Mutating an antibody against an Alphaproteobacteria ATPase

The target is an ATPase from Alphaproteobacteria, possibly just one domain of it: MSDTRIEKTIFINSTPENVWLYLTDKEKLGEWFHPTNVNLSAGKDYQLLGDSGDKICWGRVVEAQAPSRLVYTFTHGHLDGVETTVIWELSPVHDGTLLKLTHEGLANDAVSDPLGMLISHDKGWDDHFGRLREKAAS

The starting antibody Fv, numbered sequentially along each chain: VH: EVQLVESGGGLVQPGRSLRLSCAASGFTFSKSSMHWVRQAPGKGLEWVSGINFQEKILGYADSVKGRFTISRDNAKNSLYLQMNSLRAEDTALYYCAKKIKHPKNPLGFGFVWGQGTMVTVSS VL: DIQMTQSPSSVSASVGDRVTITCRATQGIQKFLAWYQQKPGKAPKLLIYAADNLESGVPSRFSGSGSGTDFTLTISSLQPEDFATYYCQQYNDLPRTFGGGTKVEIK

The two are predicted to dock like this:
Amino acid sequence: MSDTRIEKTIFINSTPENVWLYLTDKEKLGEWFHPTNVNLSAGKDYQLLGDSGDKICWGRVVEAQAPSRLVYTFTHGHLDGVETTVIWELSPVHDGTLLKLTHEGLANDAVSDPLGMLISHDKGWDDHFGRLREKAAS
Amino acid sequence: EVQLVESGGGLVQPGRSLRLSCAASGFTFSKSSMHWVRQAPGKGLEWVSGINFQEKILGYADSVKGRFTISRDNAKNSLYLQMNSLRAEDTALYYCAKKIKHPKNPLGFGFVWGQGTMVTVSS
Amino acid sequence: DIQMTQSPSSVSASVGDRVTITCRATQGIQKFLAWYQQKPGKAPKLLIYAADNLESGVPSRFSGSGSGTDFTLTISSLQPEDFATYYCQQYNDLPRTFGGGTKVEIK
Repeated sequence: MSDTRIEKTIFINSTPENVWLYLTDKEKLGEWFHPTNVNLSAGKDYQLLGDSGDKICWGRVVEAQAPSRLVYTFTHGHLDGVETTVIWELSPVHDGTLLKLTHEGLANDAVSDPLGMLISHDKGWDDHFGRLREKAAS
Repeated sequence: EVQLVESGGGLVQPGRSLRLSCAASGFTFSKSSMHWVRQAPGKGLEWVSGINFQEKILGYADSVKGRFTISRDNAKNSLYLQMNSLRAEDTALYYCAKKIKHPKNPLGFGFVWGQGTMVTVSS
Repeated sequence: DIQMTQSPSSVSASVGDRVTITCRATQGIQKFLAWYQQKPGKAPKLLIYAADNLESGVPSRFSGSGSGTDFTLTISSLQPEDFATYYCQQYNDLPRTFGGGTKVEIK
């Protein structure tokens, strides 16, 4: 059975190398997404933090091939460690970046409201992308 | 109807081992997160460990880390807790617990509990 | 680990009284908090999930509120069958942690 996934593609007026910093550097991530406890690098566990420094999501970086491909797992406390996968792919395009997001595993058999999971994360990524586009271009 | 039946408790001396079992029915065990929670006589609830349907161990309470091992057998619809090097402070009623799914709230969580199996560690 | 502090540890009240139990987390847990009722000799029973959602079959005199670090369970008009111990439990983080419990005694 194929998994339903979120797929989004956006263009950013910045180099893949700079966009990569916004995906992996803990200070840059905090500007558009969430603060993290560490920089994202292959094999490392990470946490996404809320406004008060509380852990809200966590996972493990599976791949980090600068500046083109970042893969990490992503989970919440209420999912009991059931992992989803976030895949970022960067391609150069006319002195800018084509950025592709794939988020797999949100609508799994353990989730009692898979459409609600898809909708909430779909909206969340749209909100974050607005800020990413602005921050990475400046 | 969800049913969780714990077994394997008893009276044991310190330093010995026990293996607790939980037989599950009334739900798809292979798609459910399962947990052990204990309660010492007259005391509060303490989470011991959990294991999700992907067989990822969710951790252990510090008081049991290195001594207890959680496992599951999806073919037998069973959850297990191997308890080694038992101590007097491990005396408790041990509950098997299943994560509840809330159909209209993806952020929901809670346990459905068995009746528990009593472990008494005493010399 | 996130520690959960419940207060009071016990309360003695009359039928019809309003009872309020609080639960405080050592760090933010958003709304990822559950409340359980446990009667003597019985397994705990879920009352409230996601801080303020009433579990199916639970009487409407029970309600929950709060977010972040401070949470409240309220019984609007205490009934004889509400004699029990109540526990909060956070599910924002692993390990899962429970409050110490609040014993509600009927005068």

All structures here are predictions, and every verdict on binding is computed from them rather than measured.

Q: What happens on mutating heavy serine 33 to arginine and heavy leucine 107 to isoleucine?

A: The antibody is predicted to bind far worse, with no reliable pose. In the starting template, heavy Ser33 rests against the target's Asp80 and heavy Leu107 against its His78. Arginine may be too bulky despite its complementary charge, but either mutation could be responsible. Both are dropped.

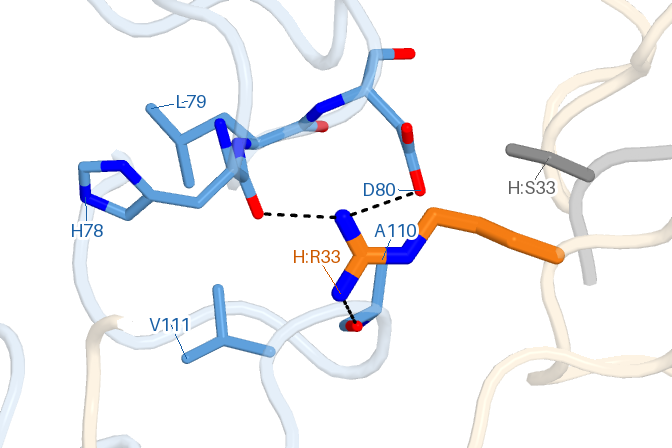
Heavy serine 33 to arginine near target His78 and Asp80, with the old side chain gray, the new one orange and target residues blue. Here and below, any dashes link polar atoms that lie close in one sampled model; the text goes by what most predictions agree on, which may be fewer bonds.

Q: How about light phenylalanine 32 to tyrosine?

A: Predicted binding is about the same. Either ring only grazes the target's His78, and the added hydroxyl finds no partner. The template stays.

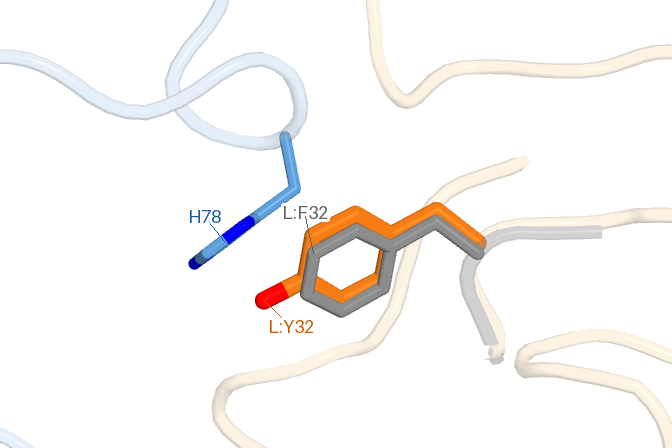
Light phenylalanine 32 to tyrosine, with target His78.

Q: What does light tyrosine 91 to glutamine do?

A: It is predicted to bind worse. Tyrosine packs against the target's His78, whereas glutamine merely brushes Gly77 and His78. Bonds to the target's Asp80 also shift: heavy Ser33 and Lys99 gain them and heavy His35 loses one. The lost packing may contribute, and tyrosine stays.

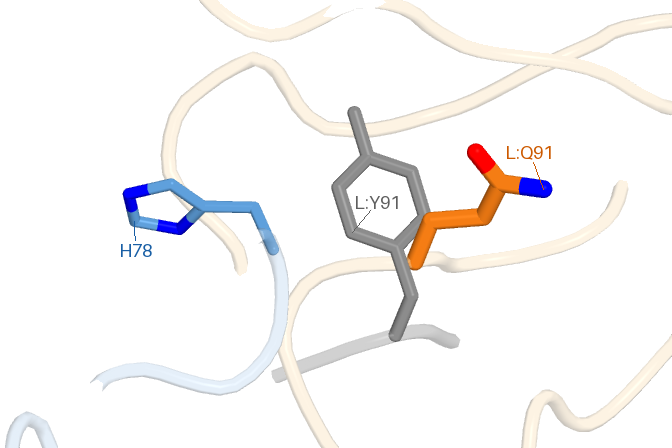
Light tyrosine 91 to glutamine, with target His78.

Q: And heavy phenylalanine 109 to tyrosine?

A: This design is predicted to bind better. The ring, in CDR-H3, still lies against the target's His78 and Asp80, and now also hydrogen-bonds to Asp80. A hydroxyl is a natural donor for a carboxylate, so the gain probably comes from adding that bond without sacrificing packing. This becomes the template.

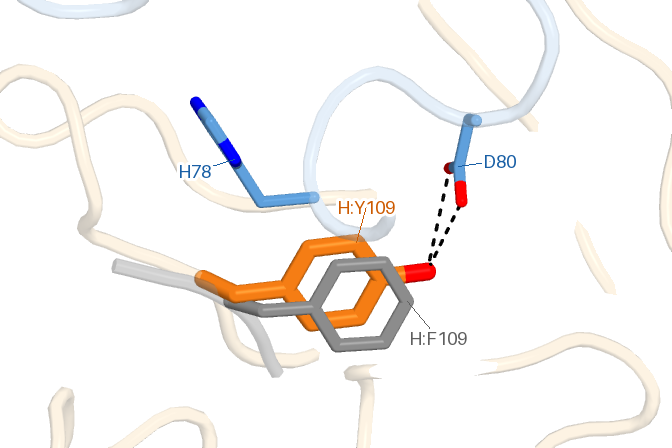
Heavy phenylalanine 109 to tyrosine, with target His78 and Asp80.

Q: What comes of heavy glutamine 54 to phenylalanine with heavy isoleucine 100 to threonine?

A: The prediction hardly changes. Heavy Phe54 packs on the target's Val82, which glutamine only skims in this template, while position 100 remains at the fringe of target Ser112. Heavy Lys99 loses its hydrogen bond to the target's His78 backbone, perhaps offsetting the new packing. Neither mutation is kept.

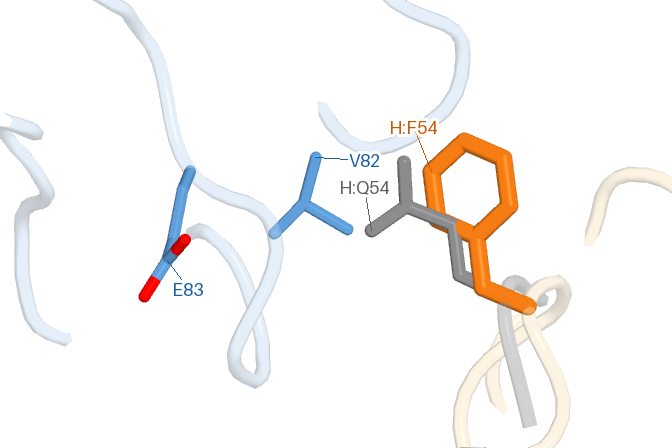
Heavy glutamine 54 to phenylalanine, with target Val82 and Glu83.

Q: Next, what about heavy proline 103 to lysine?

A: The models predict better binding. Proline scarcely reaches the target's Ser112 and Asp113, and lysine only grazes Asp113, so direct contact explains little. Elsewhere, among several gains and losses, heavy Lys31 forms a salt bridge with target Asp109. Removing proline may let CDR-H3 settle differently, or positive charge may suit this acidic loop. Heavy Lys103 joins the template.

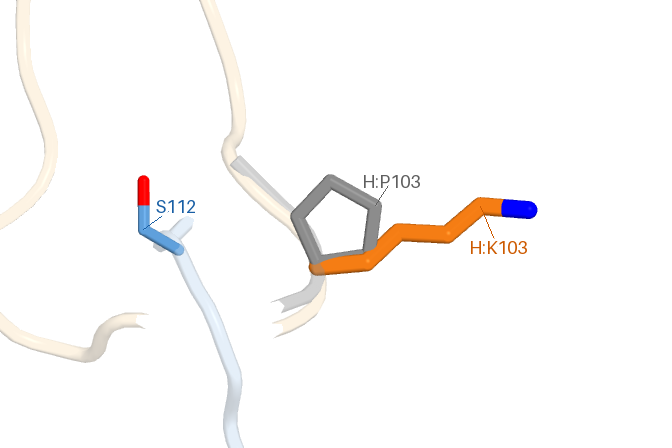
Heavy proline 103 to lysine, with target Ser112.

Q: What if light phenylalanine 32 goes to leucine and light leucine 94 to phenylalanine?

A: Together they are predicted to bind better. Light Leu32 maintains the packing that Phe32 now makes on the target's His78. Light Leu94 has no stable contact in this template, but the larger Phe94 reaches target Asp80, and heavy Lys56 gains packing on target Gly81. The extra coverage is a plausible cause, though neither mutation is tested alone. Both carry forward.

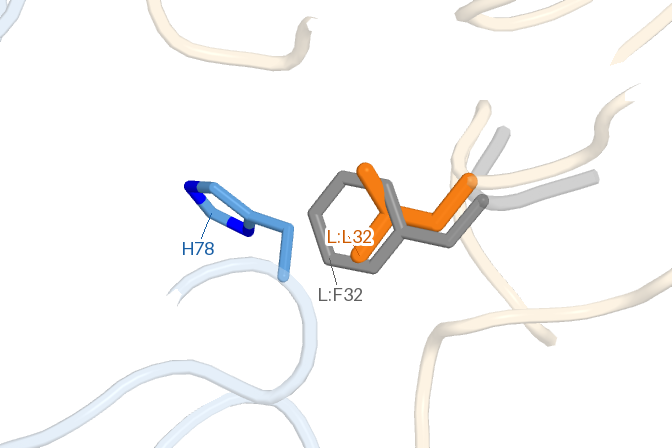
Light phenylalanine 32 to leucine, with target His78.

Q: How does the template take heavy asparagine 52 to tyrosine plus light arginine 96 to isoleucine?

A: The pair is predicted to bind far worse, and no convincing complex emerges. Heavy Asn52 hydrogen-bonds to the target's Asp80 backbone, while light Arg96 bonds to its Gly77 backbone and forms a salt bridge with Asp80. Isoleucine can make neither of arginine's bonds, and tyrosine may crowd the loop, but their effects cannot be separated. The template stands.

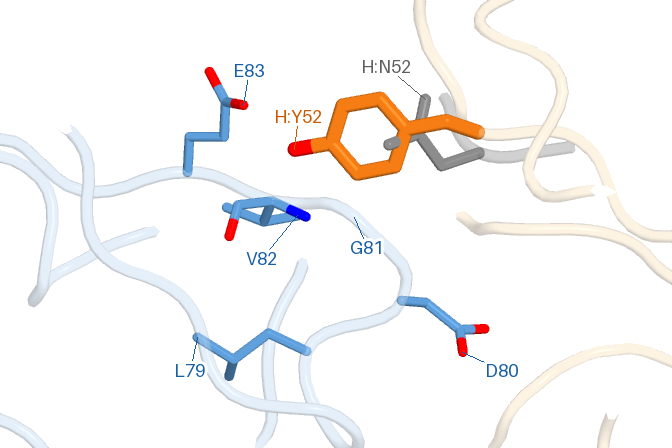
Heavy asparagine 52 to tyrosine, laid onto the earlier design's pose, with target Asp80, Gly81 and Val82.

Q: What about heavy phenylalanine 53 to histidine?

A: The two are predicted to bind about equally. Phenylalanine covers the target's Val82 and Ala110, while the smaller, more polar histidine retains only Ala110. This contact with Val82 seems dispensable, though the template keeps phenylalanine.

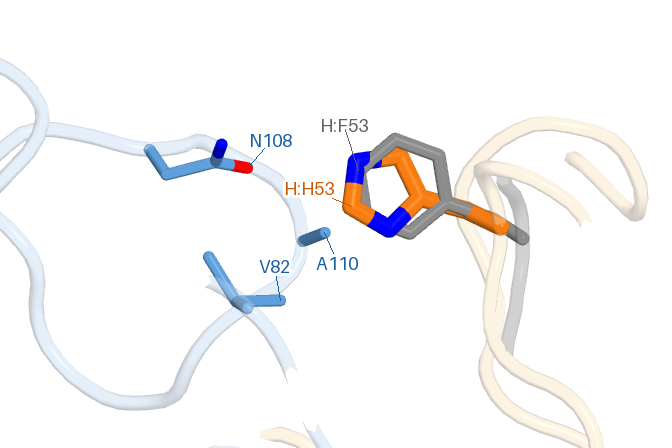
Heavy phenylalanine 53 to histidine, with target Val82, Asn108 and Ala110.

Q: Where do heavy asparagine 105 to tyrosine and light glycine 28 to arginine lead?

A: To a design predicted to bind far worse, with no dependable pose. Heavy Asn105 hydrogen-bonds through its backbone to the target's Asp113, and light Gly28 just skirts its Asp54. Asparagine and glycine both permit unusual backbone angles, so either replacement might distort a loop. Both are discarded.

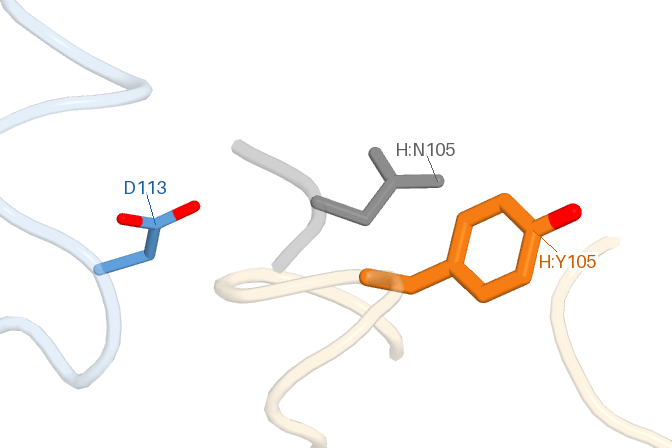
Heavy asparagine 105 to tyrosine, with target Asp113.

Q: What follows from light tyrosine 91 to phenylalanine?

A: Predicted binding is far worse, and the complex cannot be modelled with confidence. Phenylalanine keeps the ring that packs on the target's His78, so a ring alone appears insufficient. Since glutamine also falls short, ring and hydroxyl may both matter, although the contacts reveal no role for the hydroxyl. Tyrosine remains.

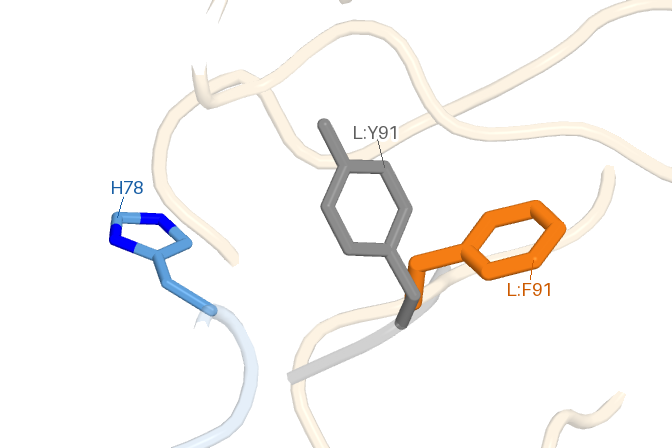
Light tyrosine 91 to phenylalanine, with target His78.

Q: What is the effect of heavy tyrosine 109 to threonine?

A: It is predicted to bind far worse. Threonine has a hydroxyl but is probably too short: the packing on the target's His78 and Asp80 disappears, along with the hydrogen bond. Heavy His102 and Asn105 also lose backbone bonds to target Asp113. The mutation is dropped.

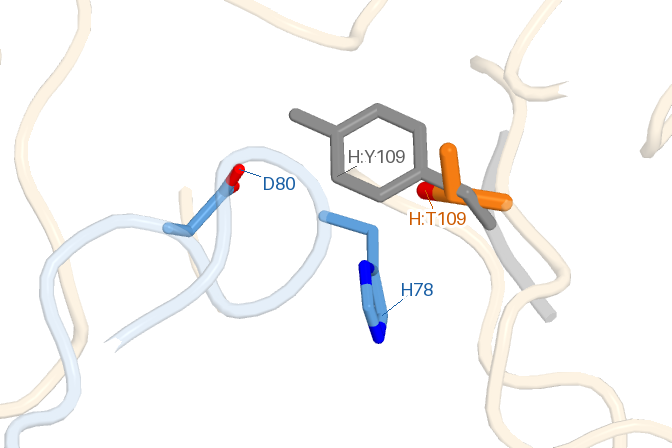
Heavy tyrosine 109 to threonine, with target His78 and Asp80.

Q: And heavy tyrosine 109 to isoleucine?

A: This too is predicted to bind far worse, here without a trustworthy pose. Isoleucine offers neither a flat face for the target's His78 nor a donor for its Asp80. The four residues tried suggest that this position needs an aromatic ring, with tyrosine's hydroxyl as a bonus. The template is unchanged.

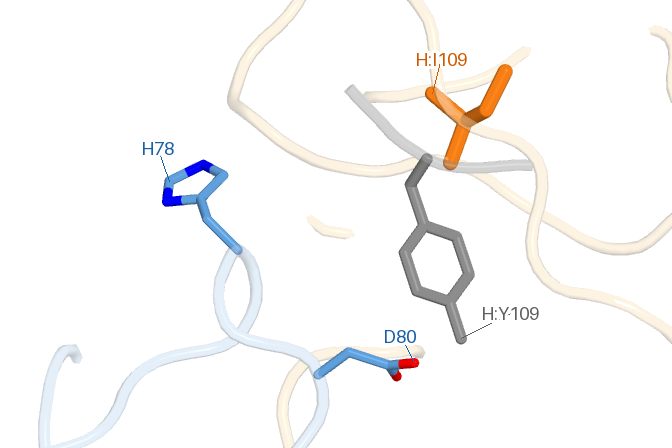
Heavy tyrosine 109 to isoleucine, with target His78 and Asp80.

Q: How does heavy lysine 103 to arginine fare?

A: Predicted binding holds level. Both side chains make only glancing contact with the target's Asp113. That fits either earlier explanation, since both are positive and neither restricts the backbone as proline does. Lysine stays.

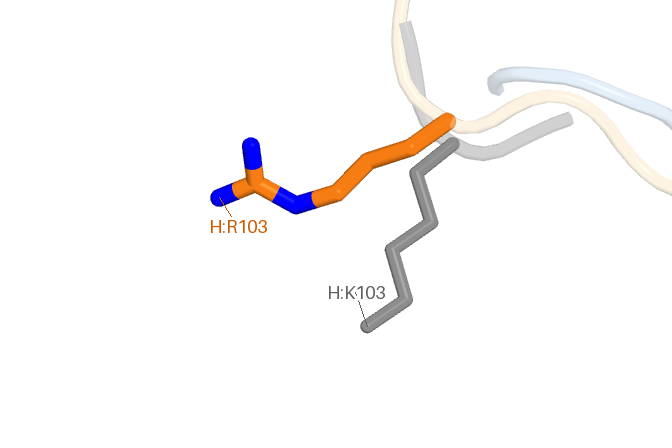
Heavy lysine 103 to arginine, with no target residue close enough to be drawn.

Q: What happens with heavy proline 106 to leucine?

A: The variant is predicted to bind far worse. Like proline, leucine packs on the target's Asp113, Gly116 and Met117 and makes a backbone bond to its His78. Changes lie elsewhere: heavy His102 loses its backbone bond to target Asp113, and heavy Lys101 leaves target Val111, though other packing is gained. Proline may hold CDR-H3 in shape, and it is retained.

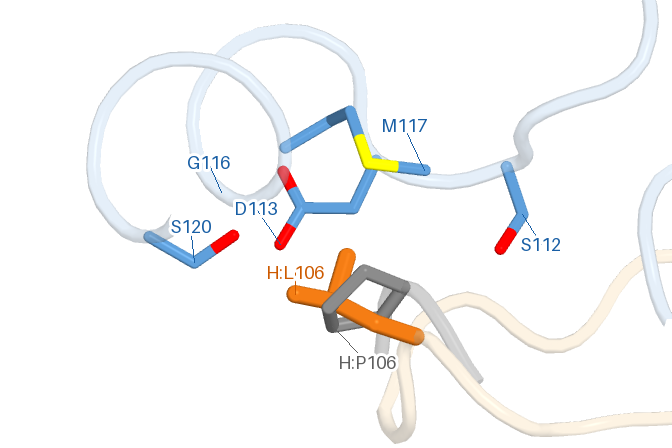
Heavy proline 106 to leucine, with target Asp113, Gly116 and Met117.

Q: What about light glycine 28 to methionine with light phenylalanine 94 to threonine?

A: This step is predicted to bind worse. Light Met28 packs on the target's Ser52 and Asp54, where glycine hardly makes contact. Light Thr94, however, gives up phenylalanine's contact with target Asp80, and heavy Lys56 leaves target Gly81. The central loss may outweigh the peripheral gain, though either mutation could be at fault. Neither is kept.

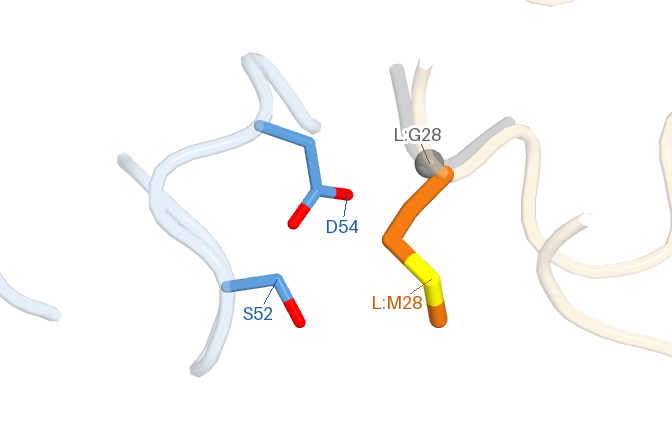
Light glycine 28 to methionine, with target Ser52 and Asp54.

The best design overall carries heavy Lys103 and Tyr109 with light Leu32 and Phe94. It has a confidently modelled interface and is predicted to bind far better than the start.

Its sequence: VH: EVQLVESGGGLVQPGRSLRLSCAASGFTFSKSSMHWVRQAPGKGLEWVSGINFQEKILGYADSVKGRFTISRDNAKNSLYLQMNSLRAEDTALYYCAKKIKHKKNPLGYGFVWGQGTMVTVSS VL: DIQMTQSPSSVSASVGDRVTITCRATQGIQKLLAWYQQKPGKAPKLLIYAADNLESGVPSRFSGSGSGTDFTLTISSLQPEDFATYYCQQYNDFPRTFGGGTKVEIK

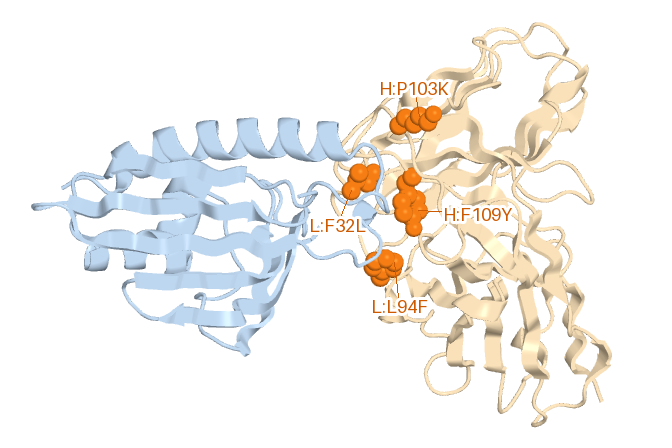
The whole final complex, with the target pale blue, the antibody pale orange and side chains that differ from the start as orange spheres.

The predictions favor a binder that surrounds the target's His78 and Asp80. His78 takes packing from tyrosines at heavy 109 and light 91 and leucines at heavy 107 and light 32. Asp80 takes hydrogen bonds from heavy Ser33, His35, Asn52 and Tyr109, a salt bridge from light Arg96, and cover from light Phe94. Along the target's 109 to 117 stretch, the models favor proline at heavy 106 and lysine or arginine at heavy 103.

They argue against short, branched side chains at heavy 109, glutamine or phenylalanine at light 91, and leucine at heavy 106. Bulk at heavy 33, 52 or 105, replacing light Gly28 and removing light Arg96 are also suspect, though each is seen only alongside another mutation. Extra packing on the target's Val82 or Asp54 shows no predicted benefit in the pairs tried.